The target was a helix-turn-helix transcriptional regulator from an Actinomycetes bacterium, or possibly a single domain of that protein. The binding site was a mostly helical surface, formed by a stretch near the start of the chain and another toward its end, with hydrophobic side chains lying among polar and charged ones.

Target sequence: MVQYSTTVDRAFAALADPTRRAVLERLGSGSATISELAEPFGMSLTGMKKHIRLLEEARLVTTEKVGRVRRCMLAPYAFKGISTWLQRLDRFAHVVEQTKGDR

The starting binder was a helical miniprotein of 91 residues: SLTDKDLDELALLLYKKIAKFKYPGFKEEGVEELEEFKKWKIQAKKVLKYGFFKDLLRMMAKQKVFSPEERELYKELADLVEEFEEERKKQ

Modelled complex:
């Protein structure tokens, strides 16, 4: 319970920033380098690296070194924690169905 | 923009749709009194207040890690949010 809440809270905190949302949406269309992501925002590479770090920590983005550059891409299981949170609705129904005398 | 009461109503509609997807025999009576719904609603309203929840759902609807049925659910939820927001703009 607490661990799911912390993971989901981290994802939502990462997505509260409109720049990070735009970055994530862009990565939905394909991988990009830090430079390619930073240019449309007029942002320094250092600034974009901080955003990418937060997205990585939220498990929404992964990076991979390809030659001399680091490419950013959507994590393979991006959104899985959010999906689990959305669908965790039925503890009452499961408890009722399992057994009457279990407690 | 949506009022707090609008957000309560929207969260309830979303929860019911997800619950019926997961448990087709789910009973809708009294849902707003369930403690699990009340906990879920707190987080749902935070996301809805930022205005990005429908966009997040549409991104999730494109992810191959989810089953076709789950992807359709996320698309339907995004449509529900969008339609609800548009309806309330007319008021």
């Amino acid at each position: 319970m607490v661990q799911y809440s912390t993971t989901v809270d981290r994802a939502f905190a990462a997505l509260a920033d409109p720049t990070r949302r735009a970055v994530l949406e862009r990565l939905g269309s394909g991988s990009a380098t830090i430079s390619e992501l930073a240019e449309p925002f007029g942002m320094s590479l250092t600034g974009m690296k901080k955003h990418i770090r937060l997205l990585e920590e939220a498990r929404l983005v992964t990076t991979e070194k390809v030659g001399r550059v680091r490419r950013c891409m959507l994590a393979p299981y991006a959104f899985k924690g959010i999906s689990t949170w959305l669908q965790r609705l039925d503890r009452f129904a499961h408890v009722v169905e399992q057994t009457k005398g279990d407690r | 923009s949506l009022t707090d009461k609008d957000l309560d109503e929207l969260a309830l509609l979303l929860y019911k749709k997800i619950a019926k997807f997961k448990y087709p025999g789910f009973k809708e009576e009294g849902v707003e009194e369930l403690e699990e719904f009340k906990k879920w609603k707190i987080q749902a309203k935070k996301v809805l207040k930022y205005g990005f929840f429908k966009d997040l759902l549409r991104m999730m609807a494109k992810q191959k890690v989810f089953s076709p049925e789950e992807r359709e659910l996320y698309k339907e939820l995004a449509d529900l949010v969008e339609e609800f927001e548009e309806e309330r703009k007319k008021q």

Every structure and outcome described here came from a prediction model's picture of the interface, and none was measured at the bench. Each design made one or more swaps in the baseline, the best binder found up to that point, and was judged against it.

The first design, E70T in the binder's fourth helix, left predicted binding about the same. E70 had formed a hydrogen bond with target Q87, which the shorter threonine only grazed. That bond appeared dispensable, perhaps because binder Y74 also bonded to Q87. The starting sequence remained the baseline.

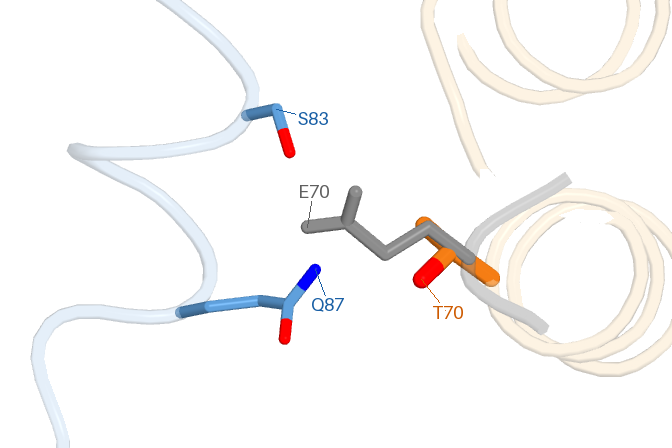
The E70T swap beside target S83 and Q87, with the old side chain in gray, the new one in orange and target residues in blue. Each close-up shows one of several predicted models, with close polar atoms joined by dashes; the discussion ignores those that don't recur across predictions.

With M59S, in the third helix, the modelled interaction got weaker. Methionine had lain against target E25 and F79, whereas serine made no consistent contact. A small polar group probably could not replace the long nonpolar chain that covered the edge of this patch, and M59 was kept.

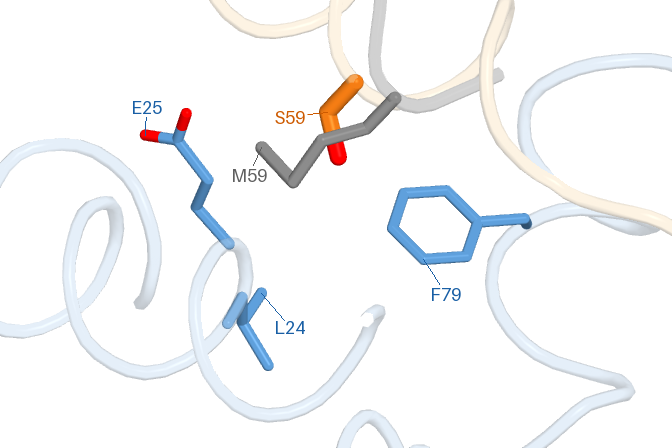
M59S with target L24, E25 and F79.

At the next position, M60K made predicted binding much weaker. M60 had nestled against target F79, I82 and S83, and with lysine there the model could no longer place the binder with confidence. The two side chains are similar in length, so the likely trouble was the cost of burying a charge among largely hydrophobic neighbors. The swap was discarded.

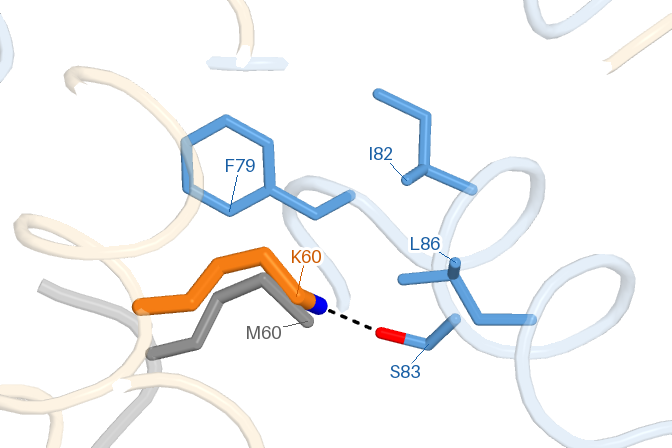
M60K near target F79, I82, S83 and L86.

F52L, also in the third helix, weakened the modelled interaction. The phenylalanine ring had spanned target F12, L15 and R21, while leucine met F12 and A16. Binder M59 picked up contacts with target L15 and L24, but the hydrogen bonds from binder Q43 to target D9 and from binder E70 to target Q87 disappeared. Leucine seemed an incomplete substitute for the broad ring, and the baseline stood.

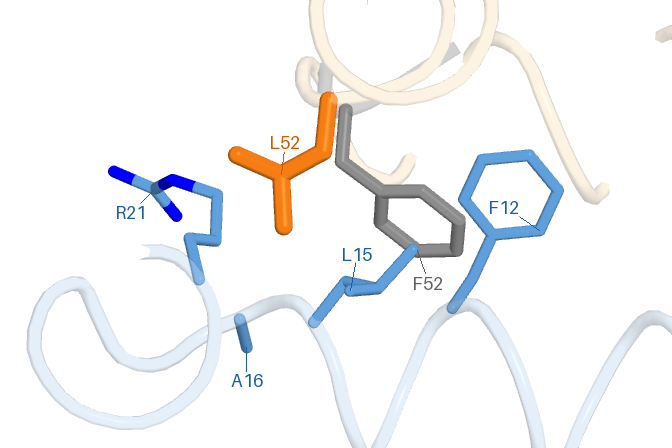
F52L among target F12, L15, A16 and R21, with the old binder superimposed on the new pose.

Predicted binding became stronger with Q43R, in the second helix. Glutamine had hydrogen-bonded to target D9 and rested against target W85. Arginine kept the W85 contact but lost the bond, so the contacts alone did not explain the gain. Arginine's flat, positively charged end often sits well against tryptophan, which may have helped. This design became the baseline.

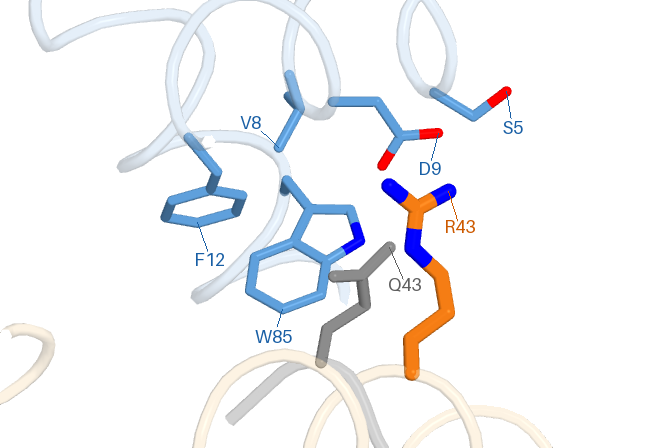
Q43R with target D9, F12 and W85.

Q63F, in the loop after the third helix, gave weaker predicted binding. Glutamine had touched target F79, and phenylalanine touched both F79 and target L74. The added hydrophobic contact did not account for the loss, though a rigid ring may have fitted this edge of the site awkwardly. Q63 stayed.

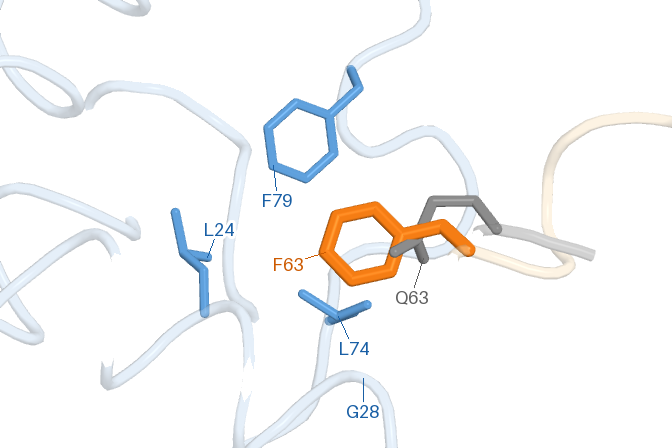
Q63F beside target L74 and F79.

F52L was then tried on the baseline carrying R43, and the modelled interaction got much weaker. Here phenylalanine had contacted target F12, L15, A16 and R21, and leucine held all but F12. A new salt bridge between binder R43 and target D9 did not make up the difference. Leucine had missed different partners on the two occasions, suggesting that it was too small to cover the whole patch at once. F52 was retained.

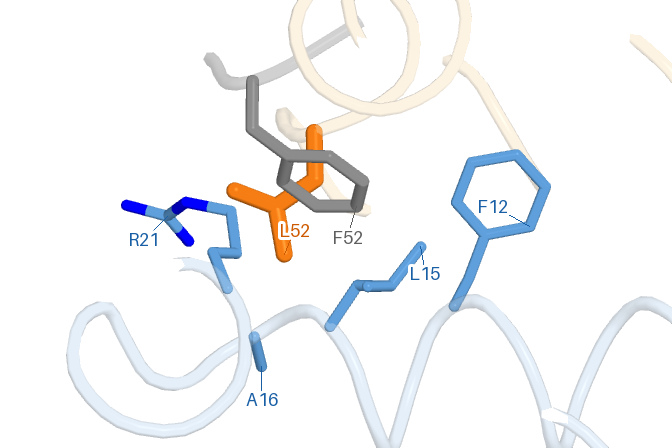
The repeated F52L swap against target F12, L15, A16 and R21.

The next design, E36D+A44M, altered two positions in the second helix and strengthened predicted binding. In the baseline, E36 lay against target F92. The shorter aspartate instead met target L89 and D90 and hydrogen-bonded to the D90 backbone, although this brought two negative charges close together. Meanwhile, M44 settled against target W85, which alanine had scarcely reached. Either the backbone bond or the fuller covering of the tryptophan could have helped, but the swaps were not tested separately. Both entered the baseline.

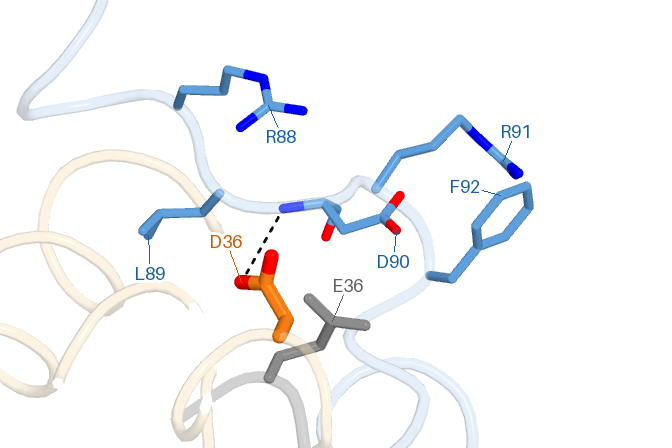
E36D beside target L89, D90 and F92.

The modelled interaction got stronger with Y50M, farther along the second helix. Tyrosine had leaned on target A16, whereas methionine contacted target F12. Elsewhere, binder R43 gained hydrogen bonds to the backbone of target W85 and R88. A flexible nonpolar chain may have fitted against the F12 ring and let the helix seat more closely. M50 was carried forward in the new baseline.

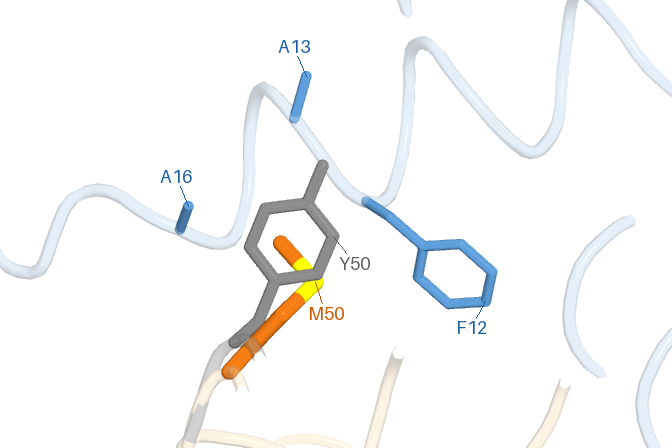
Y50M with target F12, A13 and A16.

D55L, in the third helix, made predicted binding weaker. Aspartate had only brushed target R21, while leucine pressed against both R21 and target E25, and binder M59 lost its own contact with E25. These charged partners probably offered leucine little reward, and removing the acid may have cost a loose attraction to the arginine. The baseline kept D55.

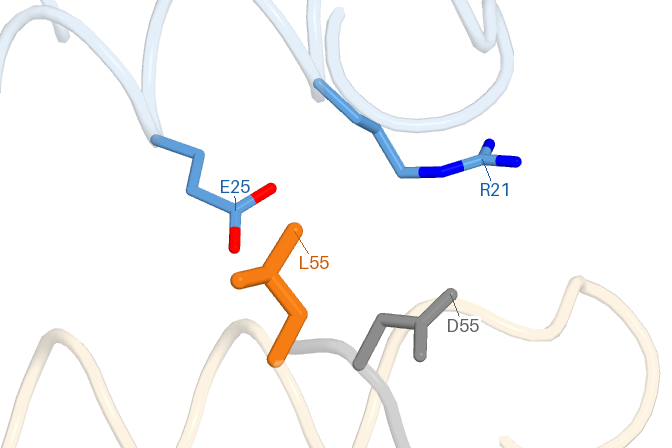
D55L next to target R21 and E25.

In the first helix, I18G left the modelled interaction much weaker. Isoleucine had rested on target L86 and Q87, which glycine hardly reached, and the binder moved on the target. Binder K22 lost its hydrogen bond to the backbone of target Q87, and binder Y23 and F26 parted from target H94. New contacts, including a salt bridge from binder D36 to target R91, did not compensate. Glycine both removes hydrophobic bulk and tends to destabilize helices, and either effect could have mattered. The swap was dropped.

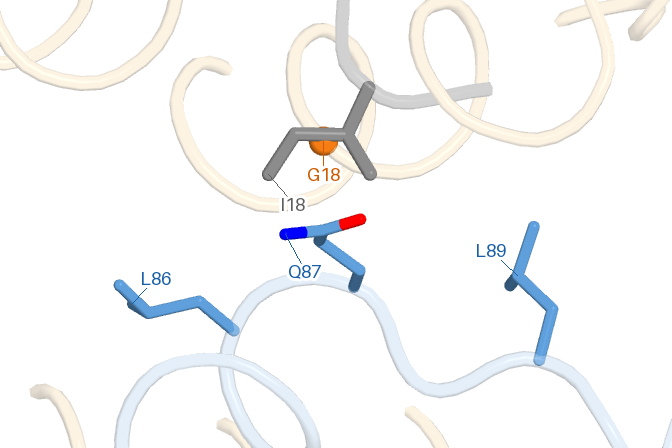
I18G near target L86, Q87 and L89.

L34E+L77F, pairing a loop swap with one in the fourth helix, produced weaker predicted binding. L34 had been at the fringe of target A93, and L77 at the fringe of target L86. Now E34 formed a salt bridge with target R91, and F77 lay firmly against L86. However, amid other rearrangements, binder Y23 and F26 lost target H94, and binder D36 lost target L89. The new contacts may have come at the expense of better ones, though neither swap could be blamed individually. Neither was kept.

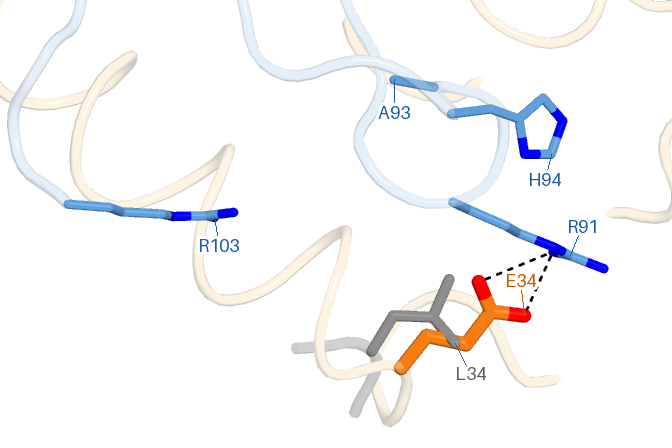
L34E with target R91, A93 and H94.

Predicted binding was weaker with M59I, in the third helix. Isoleucine touched the same target residues as methionine, E25 and F79, but the contacts around it changed. Binder V65 traded target Y77 for K80, binder F26 left target H94, and binder R43 lost its bond to the backbone of target R88. Taken with the serine result, this suggested that position 59 needed methionine's reach and flexibility as well as its nonpolar character. M59 remained.

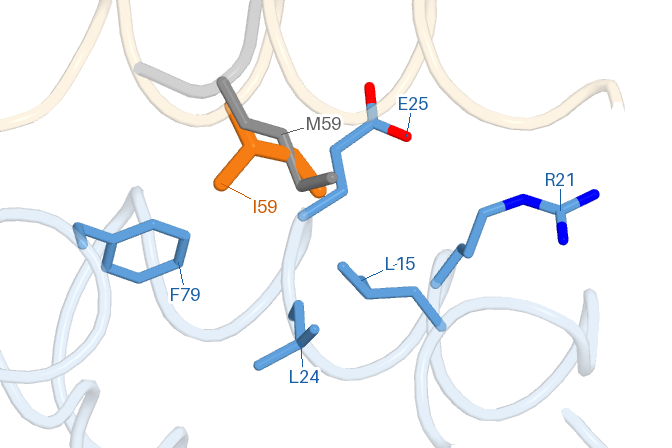
M59I beside target E25 and F79.

Combining two second-helix swaps as D36H+V47E made the modelled interaction much weaker. Histidine still touched target L89, but bonded to the backbone of target R88 instead of D90. V47 had contacted target F12 and W85, while glutamate kept only F12. Binder R43 gave up its backbone bonds to target W85 and R88 and formed a salt bridge with target D9, and binder K22 lost its bond to the Q87 backbone. A charge placed by the aromatic rings was a plausible cause, but the histidine's share could not be separated. The baseline was unchanged.

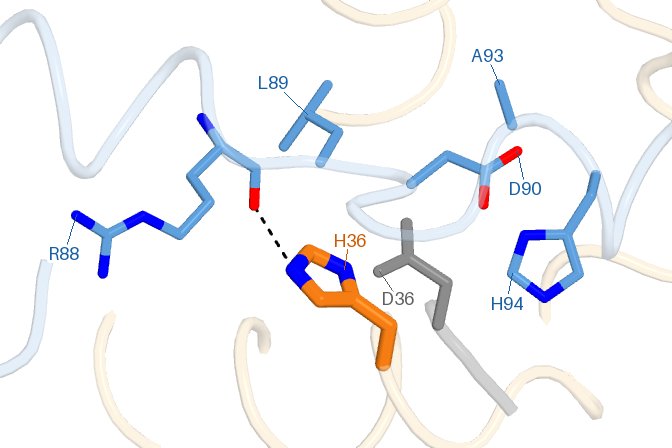
D36H among target R88, L89 and D90.

M50L+F52I, near the junction of the second and third helices, weakened predicted binding. M50 had sat against target F12, whereas leucine only skimmed F12 and A16. Isoleucine at 52 kept target L15 and R21 but lost F12 and A16. Both swaps thus withdrew from F12, in keeping with the earlier signs that shorter, branched side chains covered this patch poorly, although their separate costs were unknown. Both were set aside.

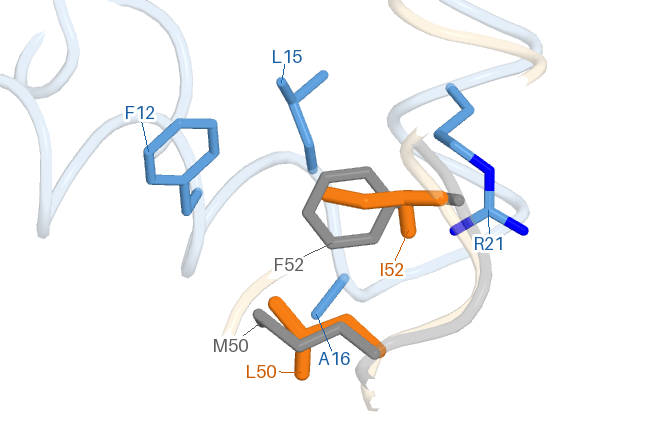
M50L+F52I with target F12, L15, A16 and R21.

V65A, in the loop after the third helix, made no appreciable difference to the modelled interaction. Valine had contacted target Y77, and alanine was almost out of its reach. This peripheral contact apparently contributed little, and the baseline kept V65.

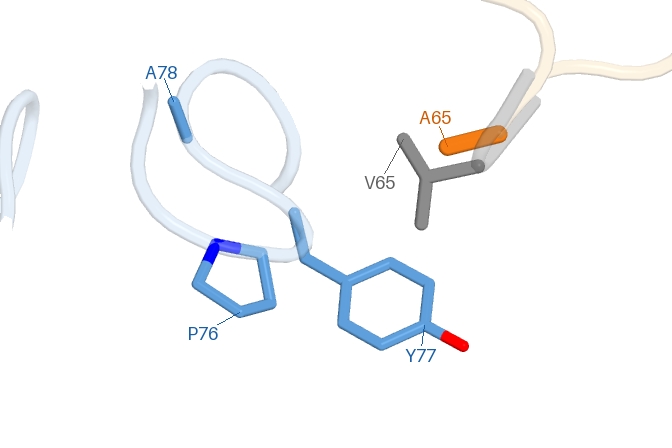
V65A near target P76, Y77 and A78.

The best design overall was therefore E36D+Q43R+A44M+Y50M, with all its swaps in the second helix. Its predicted binding was much stronger than that of the starting binder, and its interface was modelled with confidence.

Final sequence: SLTDKDLDELALLLYKKIAKFKYPGFKEEGVEELEDFKKWKIRMKKVLKMGFFKDLLRMMAKQKVFSPEERELYKELADLVEEFEEERKKQ

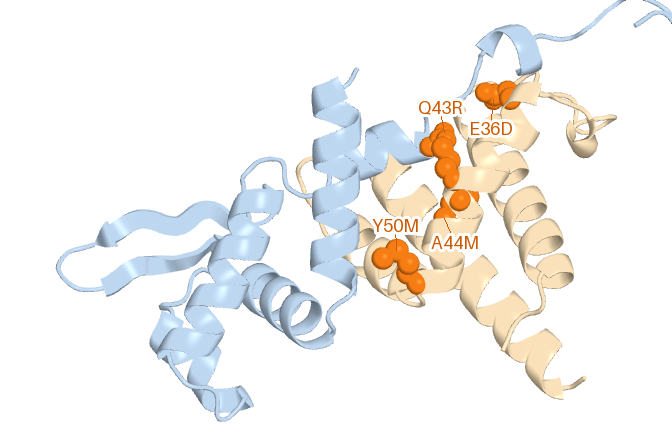
The final complex, with the target in pale blue, the binder in pale orange and the side chains that differ from the start as orange spheres.

For this target, the predictions favored a continuous nonpolar face over F12, L15, F79, I82, W85 and L86. On the binder, that meant a broad aromatic ring at 52, flexible methionines at 50 and 59, an uncharged hydrophobic chain at 60, and the bulk of isoleucine at 18. They also favored arginine at 43, which in the best design lay against target W85 and bonded to the nearby backbone, and the pairing of aspartate at 36 with methionine at 44. Binder W40, F53, L56, F66 and Y74 contacted the target too but were never varied, while positions 65 and 70 tolerated smaller residues.

The predictions disfavored shrinking or branching the side chains at 50, 52 and 59, though 50 was only given leucine in a paired swap. They also went against glycine at 18 and a charge within the hydrophobic face, clearly at 60 and possibly at 47. Extra contact was not enough in itself: the modelled interaction got weaker with hydrophobic residues at the rim positions 55 and 63, and in several designs that gained a salt bridge while losing established packing or backbone hydrogen bonds.